Student: What is the target, and where does the antibody sit on it?

Tutor: It is the protein component of ribonuclease P from Pseudomonadota. The antibody Fv covers a face of strands and the loops around them. Structures and binding verdicts alike are computed predictions, not measurements.

Student: The target sequence is MVISKKIYHSSYSSIFFDDDSPDLKLKIVVKKKDYSLAVQRNKIKRWIREIFNKNLLNNGYVVVVRSGFLETGFKNISSDFQTALDNFVKGR

The starting Fv, numbered sequentially along each chain, is VH: QVQLVESGGGLVKPGGSLRLSCAASGFTFSSYIMSWVRQAPGKGLEWVGRIRRKANGYTTDYAAPVKGRFTFSRDDSKNTLYLQMSSLKTEDTALYYCTTEPTLLEMSPDSPQYWGQGTLVTVSS VL: DIQMTQSPSSLSASVGDRVTITCRASQSVYELLNWYQQKPGKAPKFLIYAPVGPQGGVPSRFRGSGSGTDFTLTISSLQPEDFATYYCQQIEVLPRTFGQGTKVEIK

Backbone model:
């Protein structure tokens, strides 16, 4: 039985849905060891919130960010996330 | 100060029954998924199962060795978790810990997992 | 069920040593792995939640790394209070499963 559903996994990020806390707001995990500057971490959070808000997805999701995220760029990340989120919603 | 205090352990013969309790204080009990973890003497940790929150319908999940024999319940008004054990076997002998179960959305550096000190159950003929 | 295998089962080390404990999952658990410390006669203590990092108050000498099936807990400079048994736990699927433990003893 799977409790946390993996939606997306790449070298720079993972997306999970938490079946136990579907009513809790989107959580974005950005570690200081990967992005030491607060301005970088805030930029990452802003990009992710924009993608999720556009899809009217807010609750139950966890996004884990790793090094390479900013370097991948908003356009590419948005495309990768969109494909994965669409597949997750379709398979429900 | 957060406390989880287990009680109800003891010596019981195979095939017997026991009811364990876990009294919680110092945190919002109803907001947590609660779990039992056991540790046989000199052995490692084994997850026994969990009971989810009211928002999840208080559903339960059990490890295979105890399914059908153990029943979890909780009373949020009394901040108490219960474990009803039946058809006990010698392999159920362990120290039983009450704990909160970590979830992805609830965990942060500032969101600790809480553990009790355990209550000993000995199943021996 | 996902089997978690820790290595080594025990080790002896001196204060100041670098200690590495490994944990291997029988299938991918992505980043979803916790580490615990247990001292004799005490309840386990939550140490590291892998996606988020160490719990507050955990000394910086403790570092978890890995994803997928292979994970490590490293203690960069062992202190007297670090002699304990360490457990990994996967949280990808039910049942939650622990490794068998690694006992770290003073040499």
């Amino acid at each position: 039985m799977v409790i946390s559903k993996k939606i997306y996994h790449s070298s720079y990020s993972s997306i999970f849905f938490d079946d136990d806390s579907p009513d809790l707001k989107l959580k974005i995990v950005v570690k200081k060891k990967d992005y030491s500057l607060a301005v970088q971490r805030n930029k990452i959070k802003r990009w992710i919130r924009e993608i999720f808000n556009k899809n009217l997805l807010n609750n139950g999701y966890v996004v884990v960010v790793r090094s390479g995220f900013l370097e991948t760029g908003f356009k590419n990340i948005s495309s990768d996330f969109q494909t994965a989120l669409d597949n997750f919603v379709k398979g429900r | 100060q957060v406390q989880l205090v287990e009680s109800g352990g003891g010596l019981v013969k195979p095939g017997g029954s026991l009811r364990l309790s876990c009294a919680a204080s110092g945190f919002t009990f109803s907001s947590y998924i609660m779990s039992w973890v056991r540790q046989a003497p000199g052995k490692g940790l084994e997850w026994v199962g969990r009971i989810r929150r009211k928002a999840n319908g208080y559903t339960t999940d059990y490890a295979a060795p105890v399914k059908g024999r153990f029943t979890f319940s909780r009373d949020d008004s009394k901040n108490t978790l219960y474990l009803q054990m039946s058809s006990l076997k010698t392999e159920d002998t362990a120290l039983y810990y009450c704990t909160t179960e970590p979830t992805l959305l609830e965990m942060s550096p500032d969101s600790p997992q809480y553990w009790g000190q355990g209550t000993l159950v000995t199943v021996s003929s | 069920d996902i089997q978690m295998t820790q290595s080594p089962s025990s080790l002896s080390a001196s204060v100041g040593d670098r200690v590495t404990i490994t944990c291997r999952a029988s299938q991918s658990v992505y980043e979803l792995l916790n580490w615990y410390q247990q001292k004799p006669g005490k309840a386990p203590k939550f140490l590291i939640y892998a996606p988020v990092g160490p719990q507050g108050g955990v000394p910086s000498r403790f570092r978890g790394s890995g994803s997928g099936t292979d994970f490590t807990l490293t203690i960069s400079s062992l202190q007297p209070e670090d002699f304990a048994t360490y457990y990994c736990q996967q949280i990808e699927v039910l049942p939650r499963t622990f490794g068998q433990g690694t006992k770290v003893e003073i040499k």

What touches what?

Tutor: VH Arg50 and Arg52 form salt bridges with the target's Asp20, while CDR-H3 lies against its Phe16, Asp18, Leu24 and Lys27. VL meets the target's N-terminus, Phe16, Lys31 and Arg66. I mark antibody residues VH or VL; unmarked ones belong to the target. Each mutant is compared with the parent, the best design so far.

Student: What does VL arginine 96 to asparagine do?

Tutor: It is predicted to be strongly beneficial. The arginine in CDR-L3 rests against Ile3, whereas the asparagine makes no lasting contact. Nearby, VL Leu32 gains packing on Lys5. Removing a positive charge near the lysine-rich N-terminus may be what helps. This mutant becomes the parent.

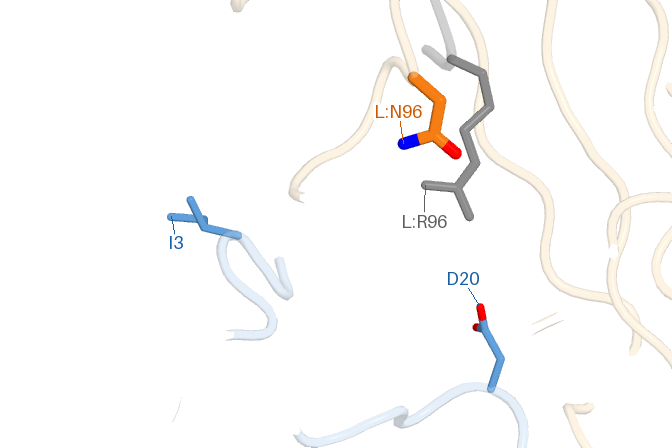
VL arginine 96 to asparagine near Ile3 and Asp20, with the old side chain gray, the new one orange and target residues blue. Only one of the repeated predictions is pictured each time, with dashes for its possible hydrogen bonds; some don't hold up in repeat predictions, and the text doesn't count them.

Student: And VL tyrosine 30 to tryptophan?

Tutor: That is predicted to be strongly deleterious. The tyrosine in CDR-L1 lies against Lys6, His9 and Phe16, and tryptophan keeps these and adds Tyr8. However, VL Leu32 loses Lys5 and VH Leu104 loses its packing on Asp18. The larger ring may shift its neighbors, though the contacts do not clearly explain so large a drop.

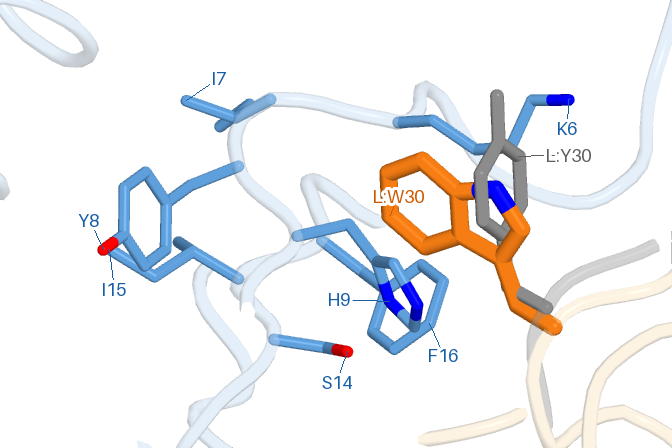
VL tyrosine 30 to tryptophan, with Lys6, Tyr8, His9 and Phe16.

Student: Suppose we combine VH threonine 103 to isoleucine with VH leucine 105 to isoleucine.

Tutor: This CDR-H3 pair is predicted to be highly deleterious. VH Ile103 gives up the threonine's hydrogen bonds to Asp18 and Ser21 and only grazes that loop. VH Ile105 still touches Leu24, Gly60 and Val62, but loses Ser21 and the backbone hydrogen bond to Lys27. Either mutation could be responsible.

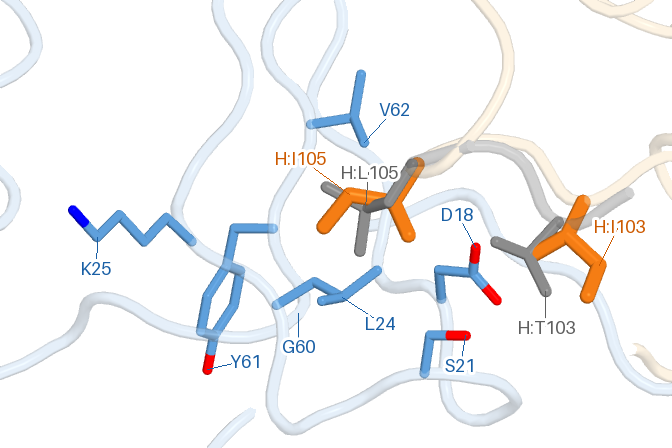
VH threonine 103 to isoleucine and VH leucine 105 to isoleucine, with Asp18, Ser21, Leu24 and Val62.

Student: How about VL valine 52 to arginine?

Tutor: It is predicted to be deleterious. The valine in CDR-L2 only brushes Lys27, Val29 and Lys31. Arginine reaches far enough to press on Lys27 and Val29, but brings its positive charge close to that of Lys27. Repulsion probably outweighs the added packing.

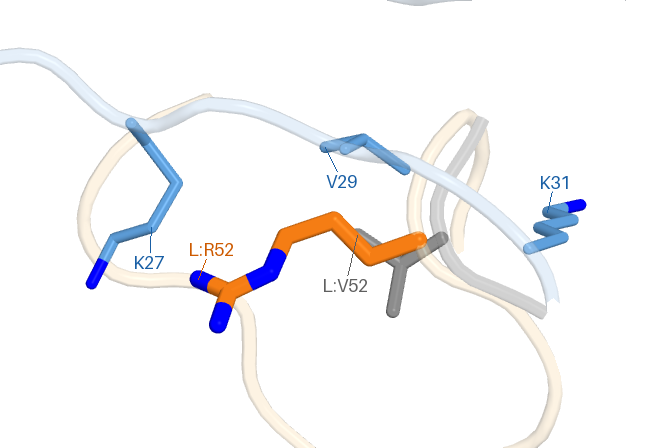
VL valine 52 to arginine, with Lys27, Val29 and Lys31.

Student: What about VH leucine 105 to histidine together with VL asparagine 96 to tyrosine?

Tutor: Together they are predicted to be beneficial. Histidine keeps the leucine's packing and backbone hydrogen bonds, and its polar ring adds bonds to Asp18 and to the backbone of Leu24, Lys25 and Tyr61. VL Tyr96 hydrogen bonds to Lys5, where asparagine has no steady partner. Both look useful, so neither gets sole credit, and both enter the parent.

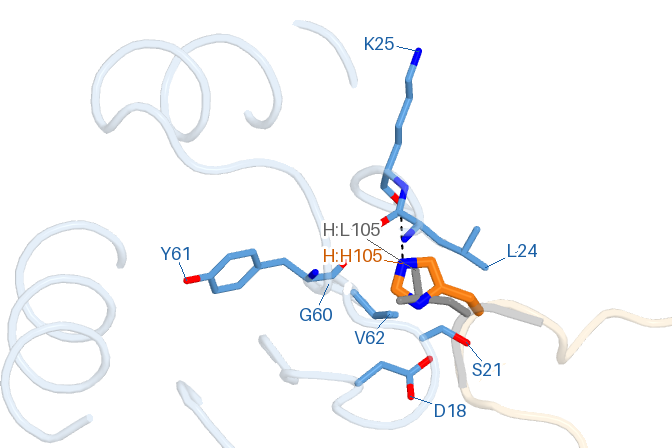
VH leucine 105 to histidine, with Asp18, Leu24, Lys25, Tyr61 and Val62.

Student: What happens with VL leucine 32 to glutamate?

Tutor: The mutation is predicted to be severely deleterious. The leucine in CDR-L1 nestles against Lys5 and Phe16. With glutamate, the modeled complex is too uncertain for its contacts to be read. Burying a charge against the phenylalanine ring could plausibly be costly, even with a lysine nearby.

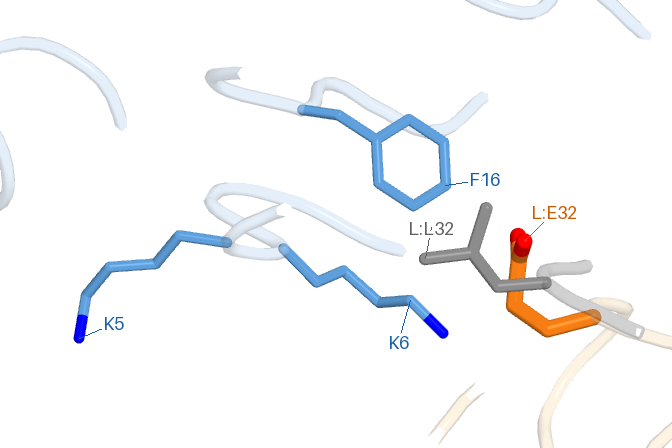
VL leucine 32 to glutamate, with Lys5, Lys6 and Phe16.

Student: And VL proline 51 to methionine?

Tutor: This one is predicted to be beneficial. The proline in CDR-L2 offers a backbone hydrogen bond to Lys31. Methionine trades that for packing on Val62 and Val64, and VL Glu31 also comes to touch Val64. A longer nonpolar side chain seems to suit this hydrophobic patch of strand. The parent now carries it.

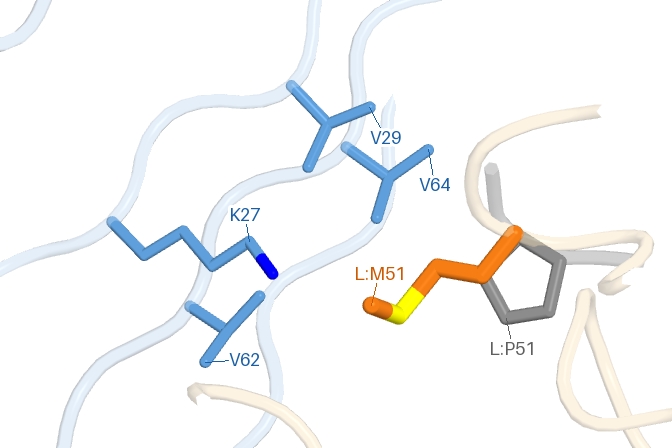
VL proline 51 to methionine, with Val29, Val62 and Val64.

Student: How does VH isoleucine 33 to lysine fare alongside VL leucine 32 to methionine?

Tutor: The combination is predicted to be deleterious. VH Lys33, in CDR-H1, keeps the isoleucine's contact with Asp20 and adds a salt bridge, but VH Arg50 loses its own, so the bridge merely changes hands. VL Met32 retains Phe16 and lets go of Lys5. CDR-H3 also loses hydrogen bonds. The cost cannot be assigned to one mutation.

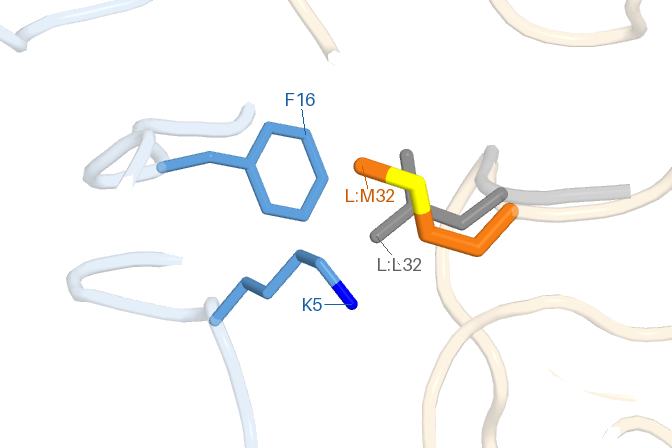
VL leucine 32 to methionine, with Lys5 and Phe16.

Student: What does VH arginine 50 to tyrosine give?

Tutor: It is predicted to be deleterious. The arginine in CDR-H2 forms a salt bridge with Asp20, which tyrosine hardly reaches. Although VH Glu101 no longer sits close to the like-charged Asp20, that relief apparently cannot make up for the lost charge pair.

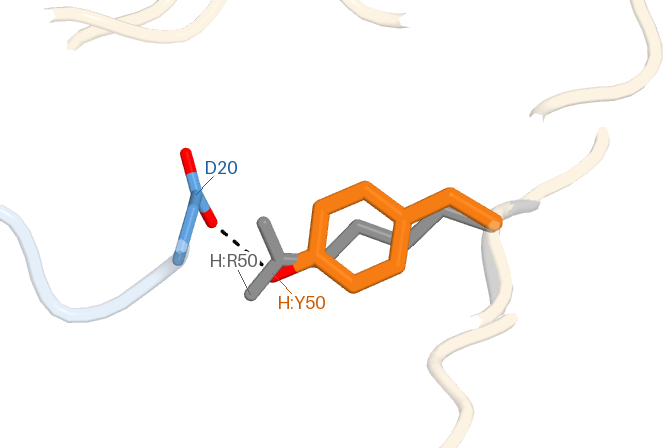
VH arginine 50 to tyrosine beside Asp20, with the old binder overlaid on the new pose.

Student: And if we change VL tyrosine 30 to aspartate?

Tutor: The effect is predicted to be deleterious. Aspartate still touches Lys6, His9 and Phe16, and even adds a hydrogen bond to His9. The list of partners does not explain the decline, but a small charged group probably covers them less well than an aromatic ring.

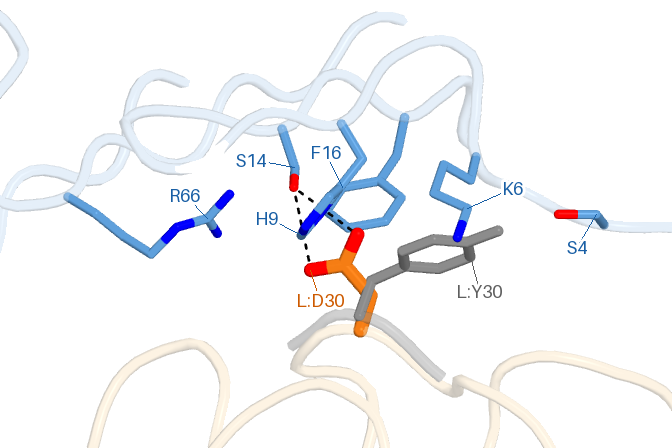
VL tyrosine 30 to aspartate, with Lys6, His9 and Phe16.

Student: What of VH asparagine 56 to arginine with VH histidine 105 to alanine?

Tutor: That mutant is predicted to be strongly deleterious. In CDR-H2, VH Arg56 swaps a hydrogen bond to the Asp20 backbone for one to the Asp19 backbone, and touches Pro22. VH Ala105 keeps only packing on Leu24 and the backbone bond to Lys27, losing Asp18, Ser21, Lys25, Gly60 and Val62. Emptying that pocket is the likelier cause, though the mutations are not separated.

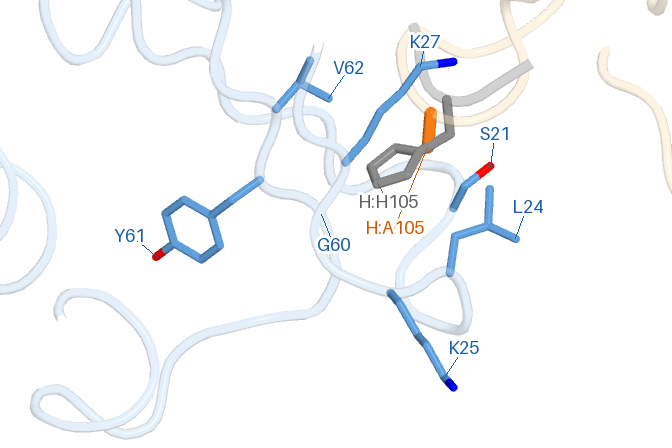
VH histidine 105 to alanine, with Ser21, Leu24, Lys25, Lys27 and Val62.

Student: Now take VH arginine 52 to tyrosine plus VL valine 52 to isoleucine.

Tutor: These are predicted to be highly deleterious together. VH Tyr52 touches Asp20 and hydrogen bonds to it, but lacks the arginine's salt bridge and its bond to the Asp19 backbone. VH Asn56 and VH Thr103 lose hydrogen bonds to the same loop. VL Ile52 leans on Val29 just as valine does. Suspicion falls on the VH mutation, but this pair alone cannot settle it.

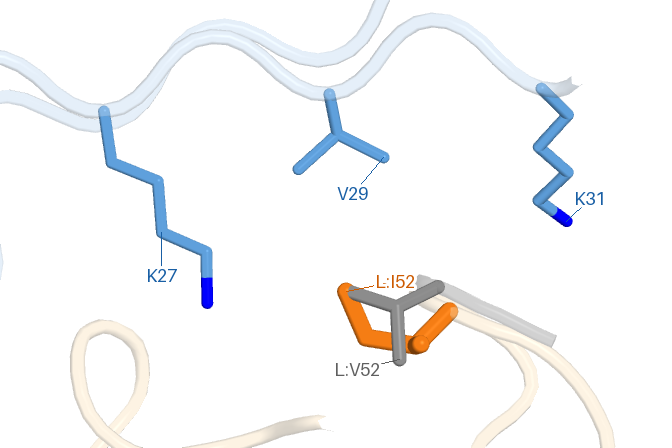
VL valine 52 to isoleucine, with Lys27, Val29 and Lys31.

Student: How does VL tyrosine 30 to lysine compare?

Tutor: It is predicted to be strongly deleterious. Lysine keeps only the contact with Lys6, abandoning His9 and Phe16, and CDR-H3 loses hydrogen bonds to Asp18 and Leu24. A flexible positive side chain is probably a poor substitute for a ring here. With tryptophan and aspartate also faring worse, tyrosine's particular size and shape seem to matter.

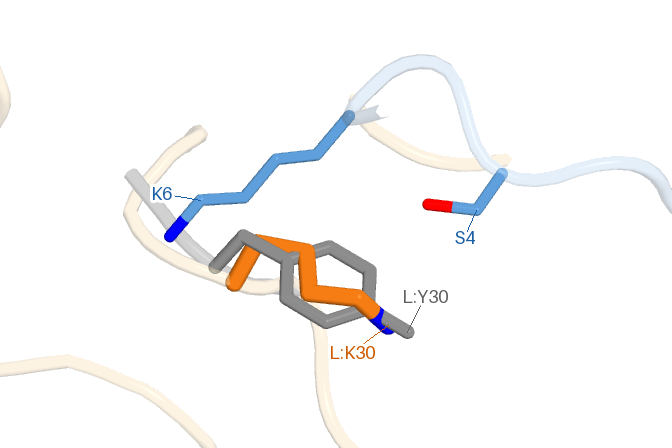
VL tyrosine 30 to lysine near Ser4 and Lys6, with the old binder overlaid on the new pose.

Student: And VH threonine 103 to tyrosine?

Tutor: That change is predicted to be deleterious. Tyrosine keeps the threonine's packing on Asp20 and Ser21 but not its hydrogen bonds to Asp18 and Ser21. The bulky ring may fit poorly against this polar loop.

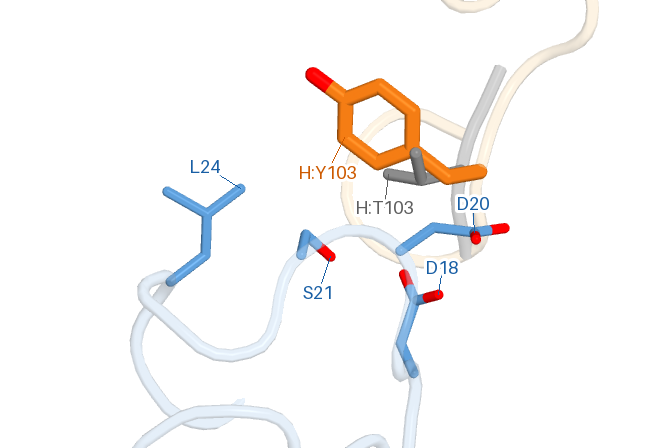
VH threonine 103 to tyrosine, with Asp18, Asp20 and Ser21.

Student: What about VL methionine 51 to leucine?

Tutor: It is predicted to be neutral. Leucine keeps Val64, exchanges Val62 for Phe16 and makes a backbone hydrogen bond to Lys31. Either nonpolar side chain appears able to cover the patch, and the parent keeps methionine.

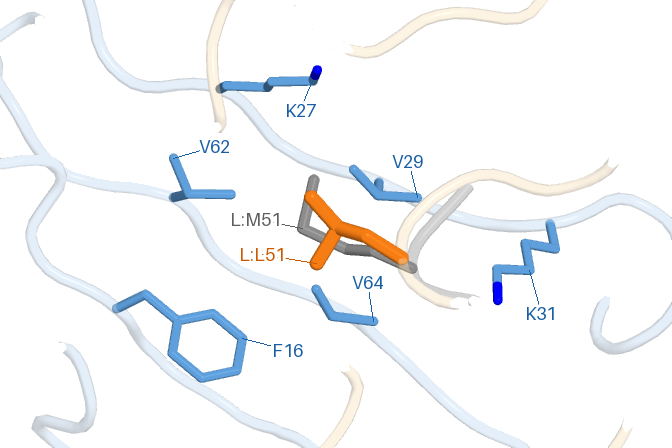
VL methionine 51 to leucine, with Phe16, Lys31, Val62 and Val64.

Student: What comes of VH threonine 103 to alanine?

Tutor: This mutation is predicted to be neutral, so threonine stays. Alanine makes only glancing contact with Asp18, Asp20 and Ser21, and loses the hydrogen bonds. Those bonds therefore seem to contribute little overall, which suggests that tyrosine's problem at this position is its bulk.

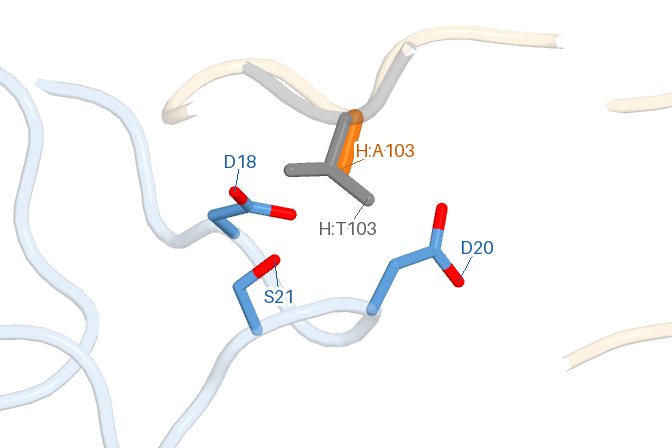
VH threonine 103 to alanine, with Asp18, Asp20 and Ser21.

Student: And VL valine 52 to isoleucine by itself?

Tutor: Alone, it is predicted to be neutral, and the parent is unchanged. Both side chains rest on Val29. Since the earlier pair has this same parent, its large decline most likely comes from VH arginine 52 to tyrosine.

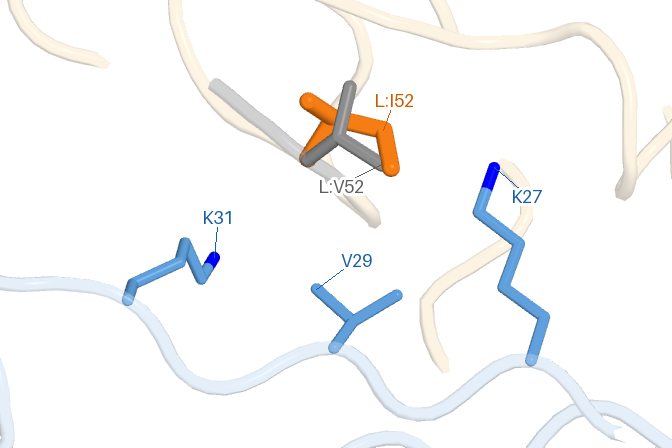
VL valine 52 to isoleucine on its own, with Lys27, Val29 and Lys31.

Student: Which design comes out best overall?

Tutor: The one carrying VH His105, VL Met51 and VL Tyr96. It is predicted to bind far better than the starting Fv, with a confidently modeled interface. Its sequence is VH: QVQLVESGGGLVKPGGSLRLSCAASGFTFSSYIMSWVRQAPGKGLEWVGRIRRKANGYTTDYAAPVKGRFTFSRDDSKNTLYLQMSSLKTEDTALYYCTTEPTLHEMSPDSPQYWGQGTLVTVSS VL: DIQMTQSPSSLSASVGDRVTITCRASQSVYELLNWYQQKPGKAPKFLIYAMVGPQGGVPSRFRGSGSGTDFTLTISSLQPEDFATYYCQQIEVLPYTFGQGTKVEIK

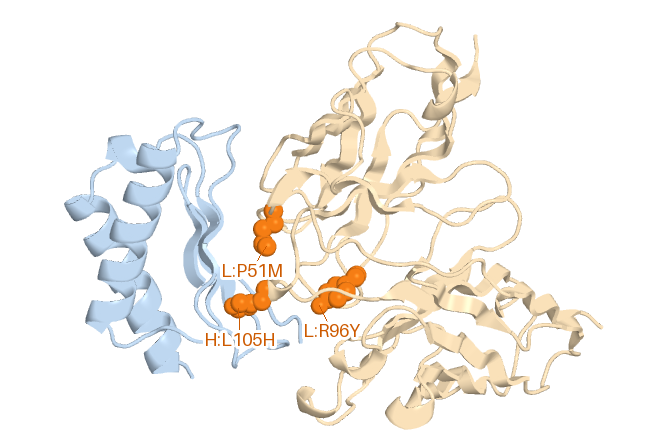
The whole final complex, with the target pale blue, the binder pale orange and side chains that differ from the start as orange spheres.

Student: So what does this target want from a binder?

Tutor: At the acidic loop, the predictions favor arginines at VH 50 and 52, paired with Asp20. Beside them, they favor a small residue at VH 103 and a pocket-filling one at VH 105, where histidine combines packing with hydrogen bonds in the best design.

Across the strands, they favor tyrosine at VL 30 and leucine at VL 32 against Phe16, methionine or leucine at VL 51 over Val64, and valine or isoleucine at VL 52 on Val29. At VL 96, near Lys5, they prefer an uncharged polar residue to arginine.

They argue against positive charges facing the target's lysines, glutamate at VL 32, tyrosine in place of the arginines that hold Asp20, and larger rings at VL 30 or VH 103, even when the new side chain adds a contact.